A phenylalanine on a loop stood out among the mostly polar side chains at this site on a GNAT family N-acetyltransferase from Cyanophyceae. All structures and binding outcomes described here were computed, and none was measured in an experiment.

The target sequence: MCDLNIVVVSYSQALREIQKIRRTVFQEEQGVAPELEFDGQDDIAEHFLAYWQGQAVGTARMRQLDESTVKIERLAVLKSARGQGIGRKLMEKVLDRAISQNYSKAVANAQEYVKSLYEKLGFEPVGERFEEAGIPHRKMVKQLSDSTPRSSGEQP

The starting design, a 68-residue minibinder: MSEEERRERALREARERLRRELEELRRRGGVTDEDYLRLMYRISALYRELGPELYRELWEFVDEWLDQ

Here is the predicted structure of the unmutated complex.
């Protein structure tokens, strides 16, 4: 709670900090081959960095899929900083950002072992479990607002 | 030669090549973000050869160098 600061950045503003966290968690800890991580989407996405005790310890990526939908990706918290609720607070910041930008839906392919975090944030699983980079995943979806169609209808 | 010995030799060779490249970049004014991306992609190509543990060690070497 105290000493945690989460900022929205572009990739170029925080390239080294973002990549150091993602490399540590995905490539070194989880064994994900780097080419599976590098998808060319970082430059057009918004990124989030969690600073805890003055150190960048967590990150997430938010990418637009269409006019109303964002995809949340690359959620990572350094092992030394886990157990402090940082992953949850990162996700809350991403969702607040998406709502402030008028998106109505968020999607993620969540690693199965963190599915409960997504459910507590109001995401629901969709479809069957699948593997990506050798790790089990579930597609998770959250509606960010009630979609009320802009109605110009003449009500009697 | 054992797999561990092959990987350790690959790490030493990669460190030496990277040290020379990093020294050249410093001589030319430092490591830009574009240089960092290029280094990142080149180091990533060594992932399978080194394995996760030595890959981490290579990055520790590079990160320590960059922090100076």
């Amino acid at each position: 709670m105290c000493d945690l600061n989460i900022v929205v950045v572009s990739y170029s503003q925080a390239l080294r900090e973002i990549q150091k966290i993602r490399r540590t968690v995905f490539q070194e800890e989880q064994g994900v081959a780097p080419e599976l991580e590098f998808d060319g989407q970082d430059d057009i996405a918004e990124h989030f960095l969690a600073y805890w005790q003055g150190q960048a310890v967590g990150t997430a990526r938010m990418r637009q899929l269409d006019e109303s939908t964002v995809k949340i990706e690359r959620l990572a918290v350094l092992k030394s900083a886990r157990g402090q609720g940082i992953g949850r607070k990162l996700m809350e910041k991403v969702l607040d950002r998406a709502i402030s930008q008028n998106y109505s839906k968020a999607v993620a392919n969540a690693q199965e072992y963190v599915k409960s975090l997504y459910e507590k944030l109001g995401f629901e699983p969709v479809g069957e479990r699948f593997e990506e980079a050798g790790i089990p995943h579930r597609k998770m979806v959250k509606q960010l607002s009630d979609s009320t169609p802009r109605s110009s209808g003449e009500q009697p | 030669m054992s797999e561990e010995e092959r990987r350790e030799r690959a790490l030493r060779e990669a460190r030496e090549r990277l040290r020379r490249e990093l020294e050249e970049l410093r001589r030319r004014g430092g490591v830009t973000d574009e240089d960092y991306l290029r280094l990142m992609y080149r180091i990533s190509a060594l992932y399978r050869e080194l394995g996760p543990e030595l890959y981490r060690e290579l990055w520790e070497f590079v990160d320590e160098w960059l922090d100076q």

The binder's second helix lay across that phenylalanine, Phe38, and reached from target Leu15 and Arg16 to Pro34 and Glu35. Its third helix faced target Arg23, Gln27 and Glu28. Each mutant was made from the best binder so far, the incumbent, and compared with it.

V31Y+L37P lowered predicted affinity. Binder Val31, in a loop, had made a backbone hydrogen bond to target Arg16, whereas the tyrosine found no lasting partner. Proline still touched target Leu15 but may have strained the second helix. Target Arg16 traded binder Asp33 for Asp63 and Leu66. Neither change was tested alone.

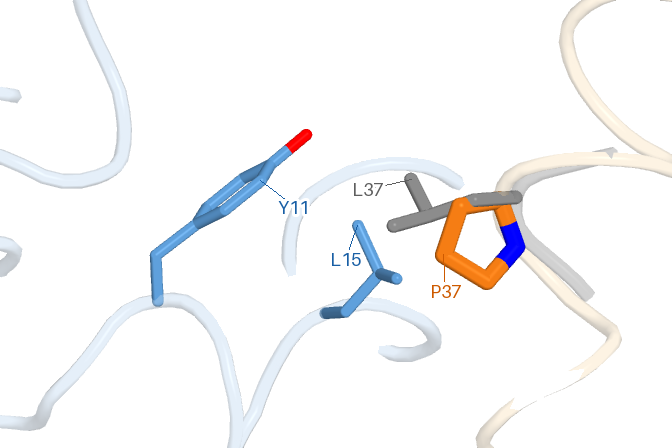
L37P is shown beside target Tyr11 and Leu15, with the old side chain gray, the new one orange and target residues blue. In every panel, a dashed line is a polar contact in that particular model; some don't hold up in repeat predictions, and the text doesn't count them.

With R56M, in the third helix, computed binding went down. Methionine lay against target Glu28 as arginine had, but removing a positive charge beside that acid plausibly cost some attraction. Binder Asp33 also lost touch with target Leu15.

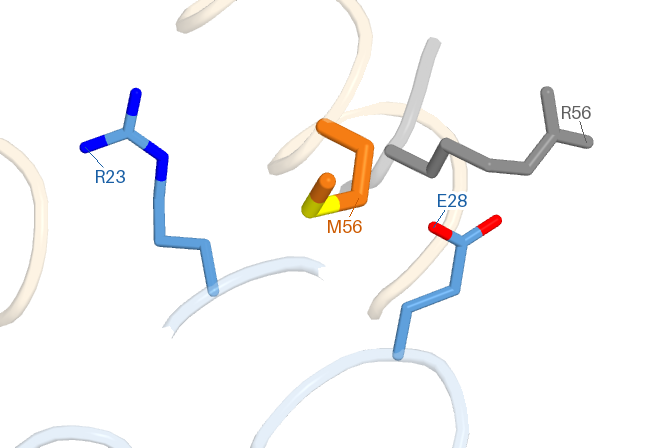
R56M is shown with target Arg23 and Glu28.

L37Y+W59Y came out far behind in the prediction. Binder Tyr37 reached beyond target Leu15 to Tyr11 and Phe38, while Tyr59 kept the tryptophan's contact with target Arg23 and added a hydrogen bond to Glu28. Target Arg16 left binder Val31 and Asp33 for Asp63 and Asp67. These contacts did not readily explain so large a drop.

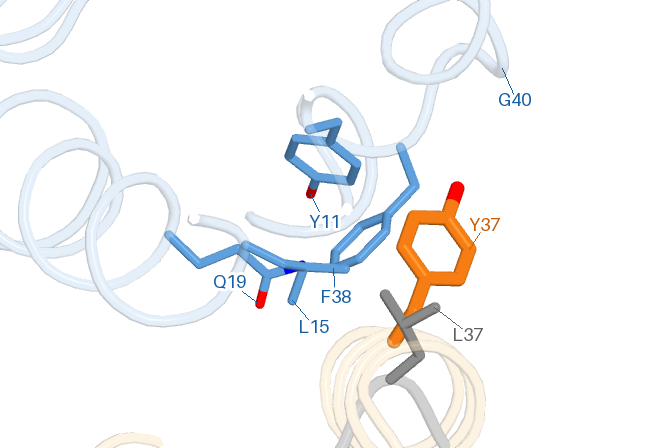
L37Y appears among target residues including Tyr11, Leu15 and Phe38.

Y47D+L66E was far less likely to bind, by the model, and could not be placed reliably on the target. Binder Tyr47 had rested against target Gln27, Ala33 and Pro34 and hydrogen-bonded to the backbone of Gln27 and Gly31. A short, charged aspartate would be expected to do neither job well. Binder Leu66 had only grazed target Arg16.

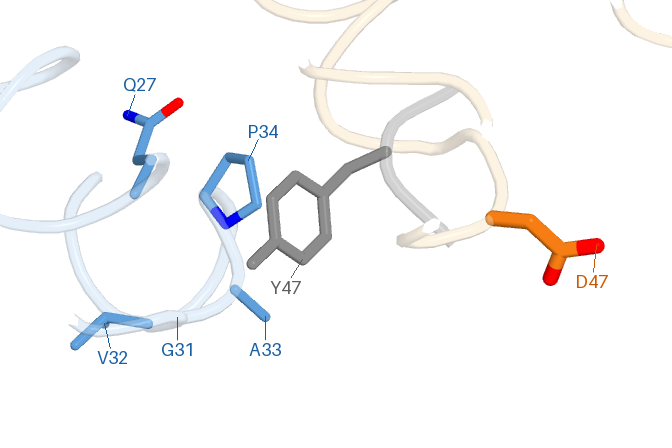
Y47D is laid onto the incumbent's pose, near target Gln27, Gly31, Ala33 and Pro34.

M40Y was predicted to weaken binding. In the middle of the second helix, methionine had fitted against target Gln19 and Phe38. Tyrosine kept both, reached Arg23 and hydrogen-bonded to target Gln19, Gln27 and Glu37. Perhaps those bonds did not repay the cost of burying a rigid, polar group where a flexible one had been.

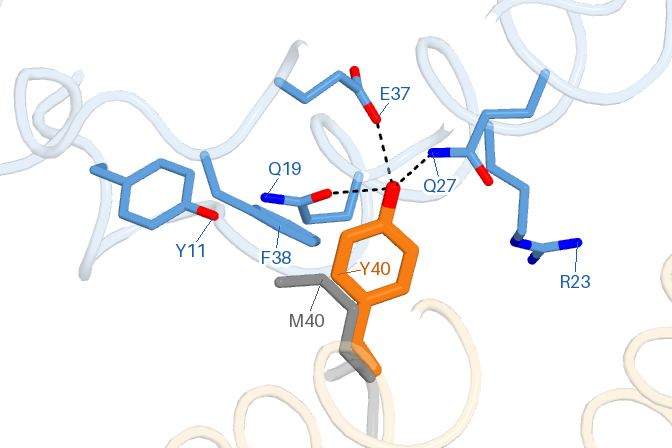
M40Y is shown with target Gln19, Arg23, Gln27, Glu37 and Phe38.

For D33W+D63W, predicted affinity was much lower, and no dependable binding arrangement emerged. Binder Asp33 had touched target Leu15 and formed a salt bridge with Arg16, while binder Asp63 had paired with target Arg23. Bulky, neutral rings could not supply those charge pairs, though the share of each change was unclear.

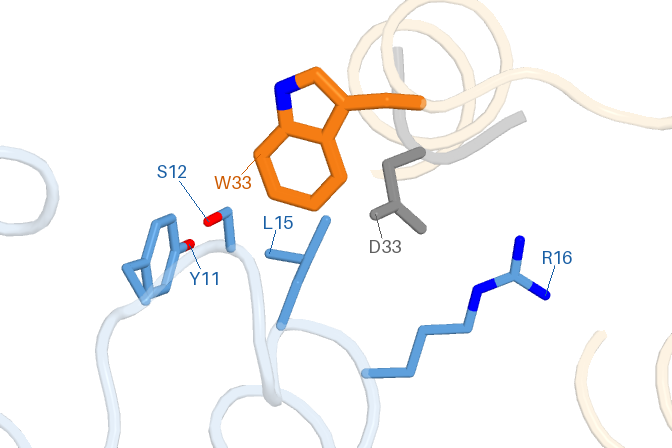
D33W is overlaid on the incumbent's pose beside target Ser12, Leu15 and Arg16.

Y36E sent computed binding sharply down. The tyrosine, on the second helix, had covered target Leu15 and Arg16, and glutamate kept only Arg16. Binder Met40 picked up Leu15, and target Arg16 turned from binder Val31 and Asp33 to Leu66 and Asp67. The loss suggested that this patch needed a broad packing surface more than a complementary charge.

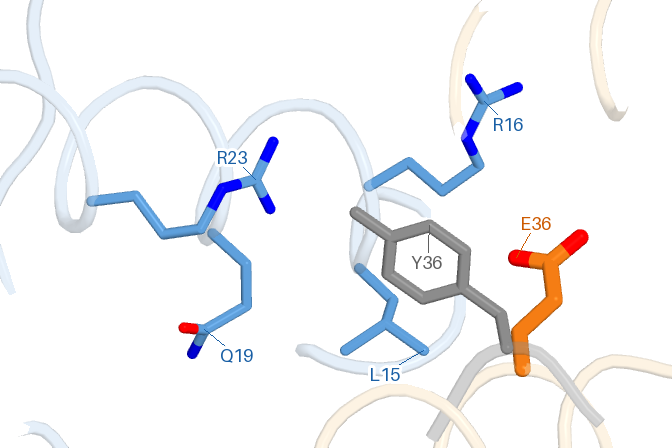
Y36E appears with target Leu15, Arg16, Gln19 and Arg23.

L37A+R48A fell behind the incumbent in the prediction. Binder Ala37 scarcely reached target Leu15, and Ala48 gave up the salt bridge to target Glu35. A new bridge between binder Arg56 and target Glu28 apparently did not compensate.

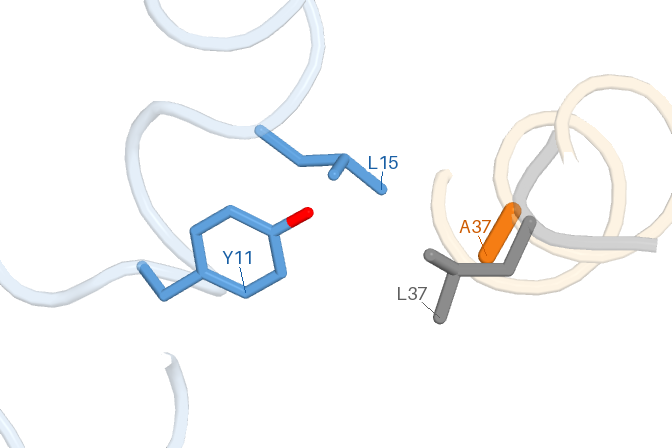
L37A is shown next to target Tyr11 and Leu15.

The model rated L37W less likely to bind. Tryptophan touched target Leu15 as leucine had, but binder Val31 and Asp33 lost their contacts, and target Arg16 went to binder Asp63 and Leu66. The larger ring may have disturbed the seating of this end of the helix.

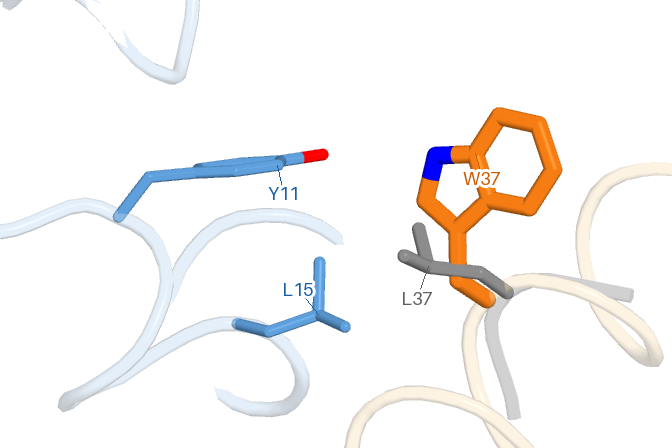
L37W is drawn with target Tyr11 and Leu15.

L37I+W59D was predicted to weaken binding greatly, leaving the binder's placement uncertain. Isoleucine was a conservative substitute for the leucine facing target Leu15, whereas aspartate removed the large ring that had lain against target Arg23. The latter looked like the greater disruption, but the pair could not establish that.

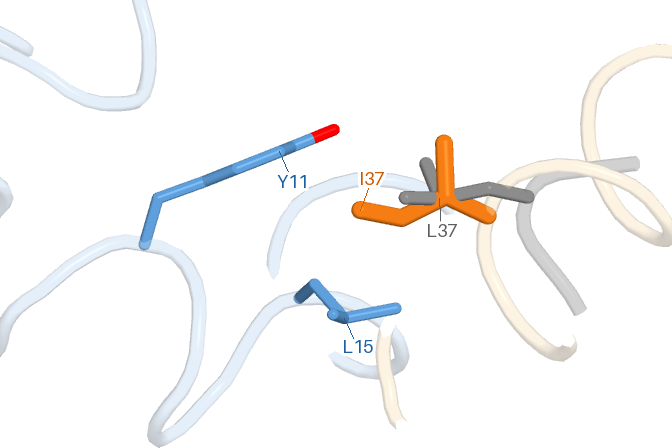
L37I appears beside target Tyr11 and Leu15.

R48Y+P52Y gave much lower predicted affinity. Binder Tyr48 replaced the salt bridge to target Glu35 with a hydrogen bond and packing, and Tyr52 reached target Gln27 and Glu28, where proline had made no regular contact. Possibly more costly, binder Asp33 lost its bridge to target Arg16, and binder Tyr47 its bond to the backbone of target Gly31.

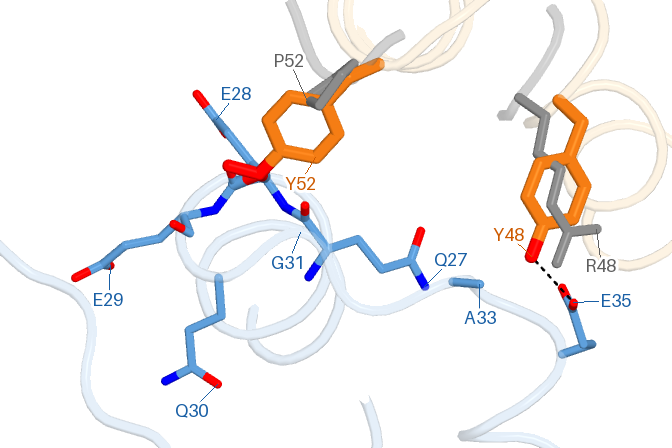
P52Y and R48Y are shown with target residues including Gln27, Glu28, Gly31 and Glu35.

R48N left computed binding about where it was, and the incumbent stayed. Asparagine lost the salt bridge to target Glu35 and gained nothing steady in return. That bridge therefore seemed dispensable, which pointed toward the shortened Leu37 as the likelier cause in L37A+R48A.

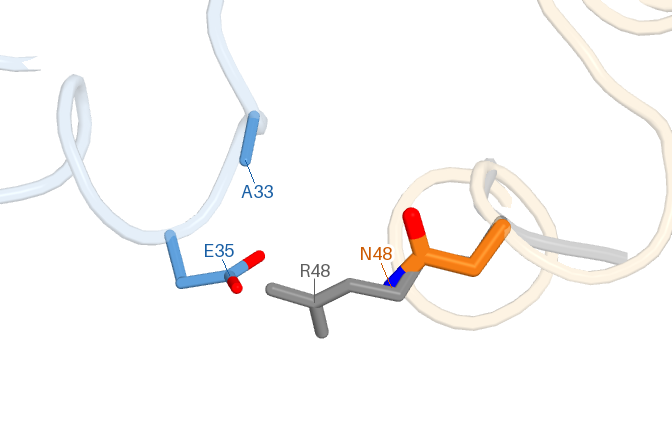
R48N is shown near target Ala33 and Glu35.

L66E alone came out behind in the prediction. Near the binder's C-terminus, it turned a glancing contact with target Arg16 into a salt bridge, so the contacts did not account for the decline.

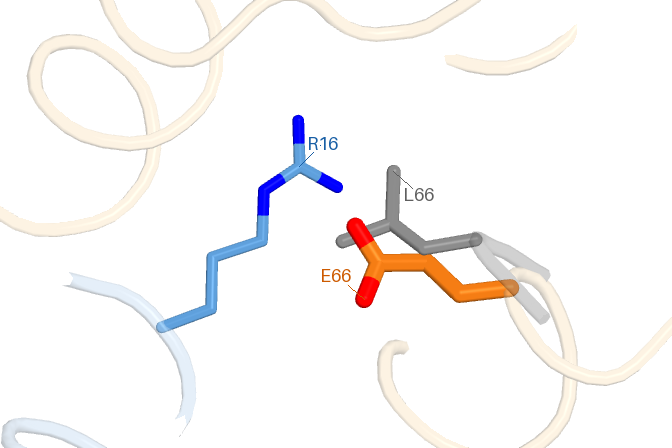
L66E is drawn beside target Arg16.

Y47A made the design far less likely to bind, by the model, which found no convincing placement for it. Alanine had neither the ring that had met target Gln27, Ala33 and Pro34 nor a hydroxyl to offer the target backbone. This single change suggested that losing the tyrosine could also explain much of the Y47D+L66E result.

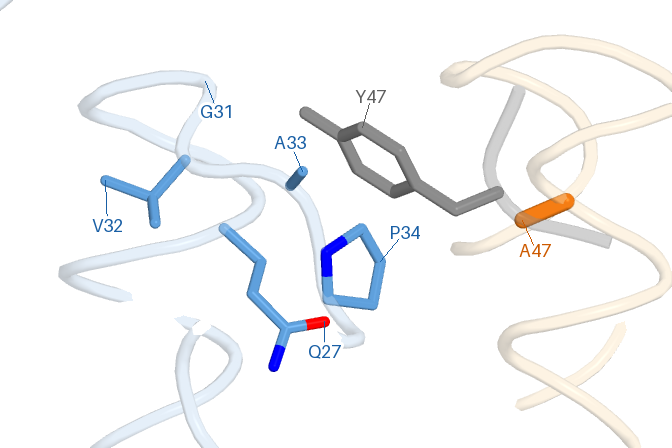
Y47A appears with target Gln27, Gly31, Val32, Ala33 and Pro34.

P52R+D63E raised predicted affinity and became the incumbent. Binder Arg52 reached target Glu28 and Gly31, which proline had not engaged, and brought a positive charge to an acidic stretch. Binder Glu63 kept the salt bridge to target Arg23 with a longer side chain. Either change in the third helix could have contributed, and both were carried forward.

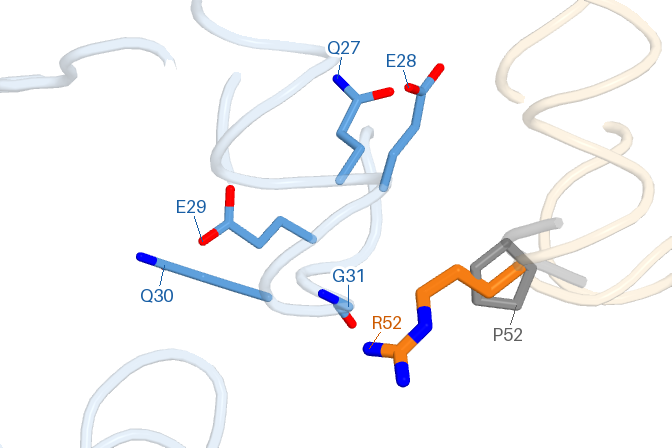
P52R is shown along the target stretch from Gln27 to Gly31.

With Y47W+Y55L, computed binding went down. Binder Trp47 spread over target Gln27 and Gly31 through Pro34 but lost the tyrosine's hydrogen bond to the Gly31 backbone. Binder Tyr55 had nestled against target Arg23, Gln27 and Pro34, hydrogen-bonding to Gln27, which leucine only brushed. Target Arg16 also switched to the third helix. The wider ring apparently did not offset these losses.

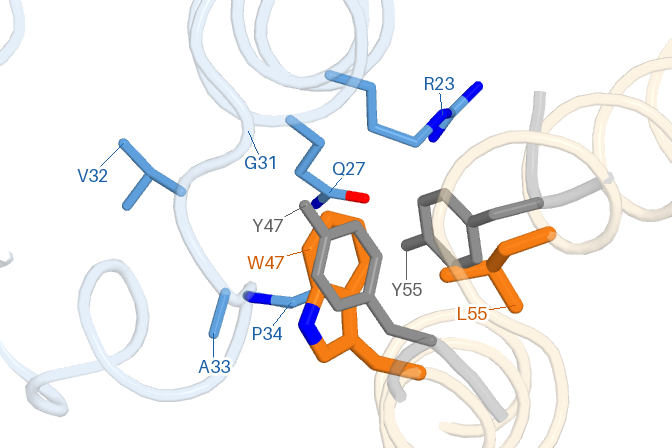
Y47W and Y55L appear with target Arg23, Gln27 and Gly31 through Pro34.

D33R was predicted to strengthen binding and was kept in the new incumbent. Arginine, early in the second helix, gave up the aspartate's salt bridge to target Arg16 and lay along Ser12 and Leu15. Target Arg16 also left binder Val31 and bonded to binder Glu63, while target Gln27 gained packing from binder Tyr47 and lost its hydrogen bond to Tyr55. Similar shifts of Arg16 had accompanied poorer mutants, so the arginine's own packing may have mattered.

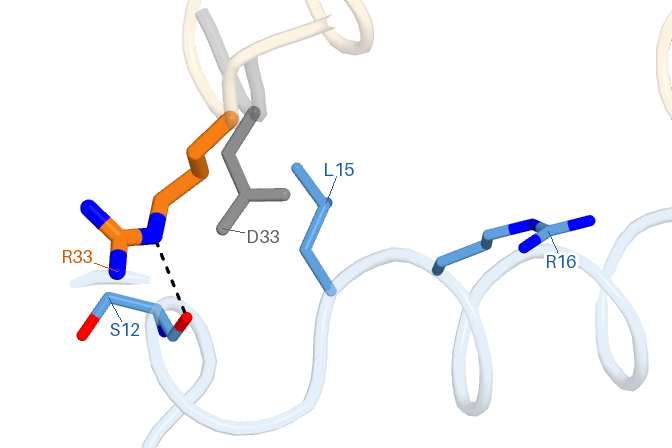
D33R is shown with target Ser12, Leu15 and Arg16.

S44G came out about level in the prediction and was not adopted. Glycine, in the second helix, lost most of the serine's contact with target Pro34, while binder Tyr47 gained a hydrogen bond to the backbone of target Gln27. The effects may have been small or offsetting.

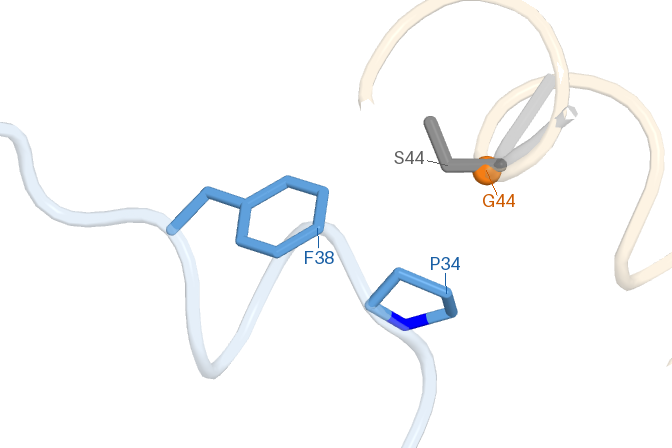
S44G is drawn near target Pro34 and Phe38.

For Y36R+R48Q, predicted affinity was far lower, and the modelled complex was unreliable. Binder Tyr36 had covered target Leu15 and Arg16 and by now also hydrogen-bonded to Arg23, so an arginine there would have faced like charges. Binder Arg48 had paired with target Glu35, but the earlier R48N and Y36E results made position 36 the likelier cause.

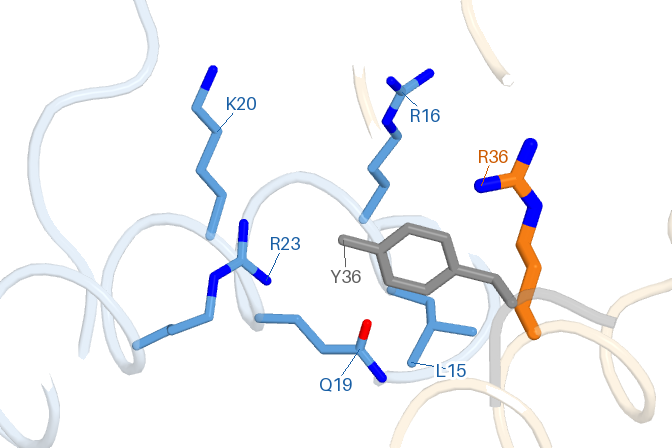
Y36R appears among target Leu15, Arg16, Gln19, Lys20 and Arg23.

The best design overall carried P52R+D63E+D33R, came out ahead of the start in the prediction and had a confidently modelled interface.

Its sequence: MSEEERRERALREARERLRRELEELRRRGGVTREDYLRLMYRISALYRELGRELYRELWEFVEEWLDQ

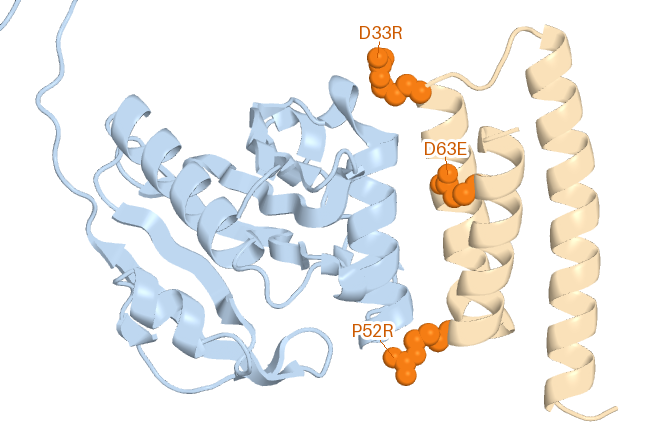
The whole final complex is shown with the target pale blue, the binder pale orange and the side chains that differ from the start as orange spheres.

The predictions favored a binder built around two tyrosines: Tyr36 against target Leu15 and Arg16, and Tyr47 against target Gln27, Ala33 and Pro34, with a hydrogen bond to the Gly31 backbone. Between them, they favored moderately sized hydrophobic side chains, with Leu37 on target Leu15 and Met40 on target Gln19 and Phe38. Binder Tyr55 and Trp59 supplied aromatic surfaces for target Arg23 and seemed worth keeping, although each was only changed alongside another position. Binder Tyr41, on target Phe38, went untested.

Around that core, the predictions favored long charged side chains: Arg33 along target Ser12 and Leu15 and, as a pair, Arg52 near target Glu28 with Glu63 between target Arg16 and Arg23. Binder Arg56 and Leu66 were preferred to the replacements tried, while glycine at 44 and asparagine at 48 were tolerated. The model disfavored removing the rings at 36 or 47 and adding rings at 37 or 40, and an extra hydrogen bond or salt bridge was not by itself a sign of higher predicted affinity.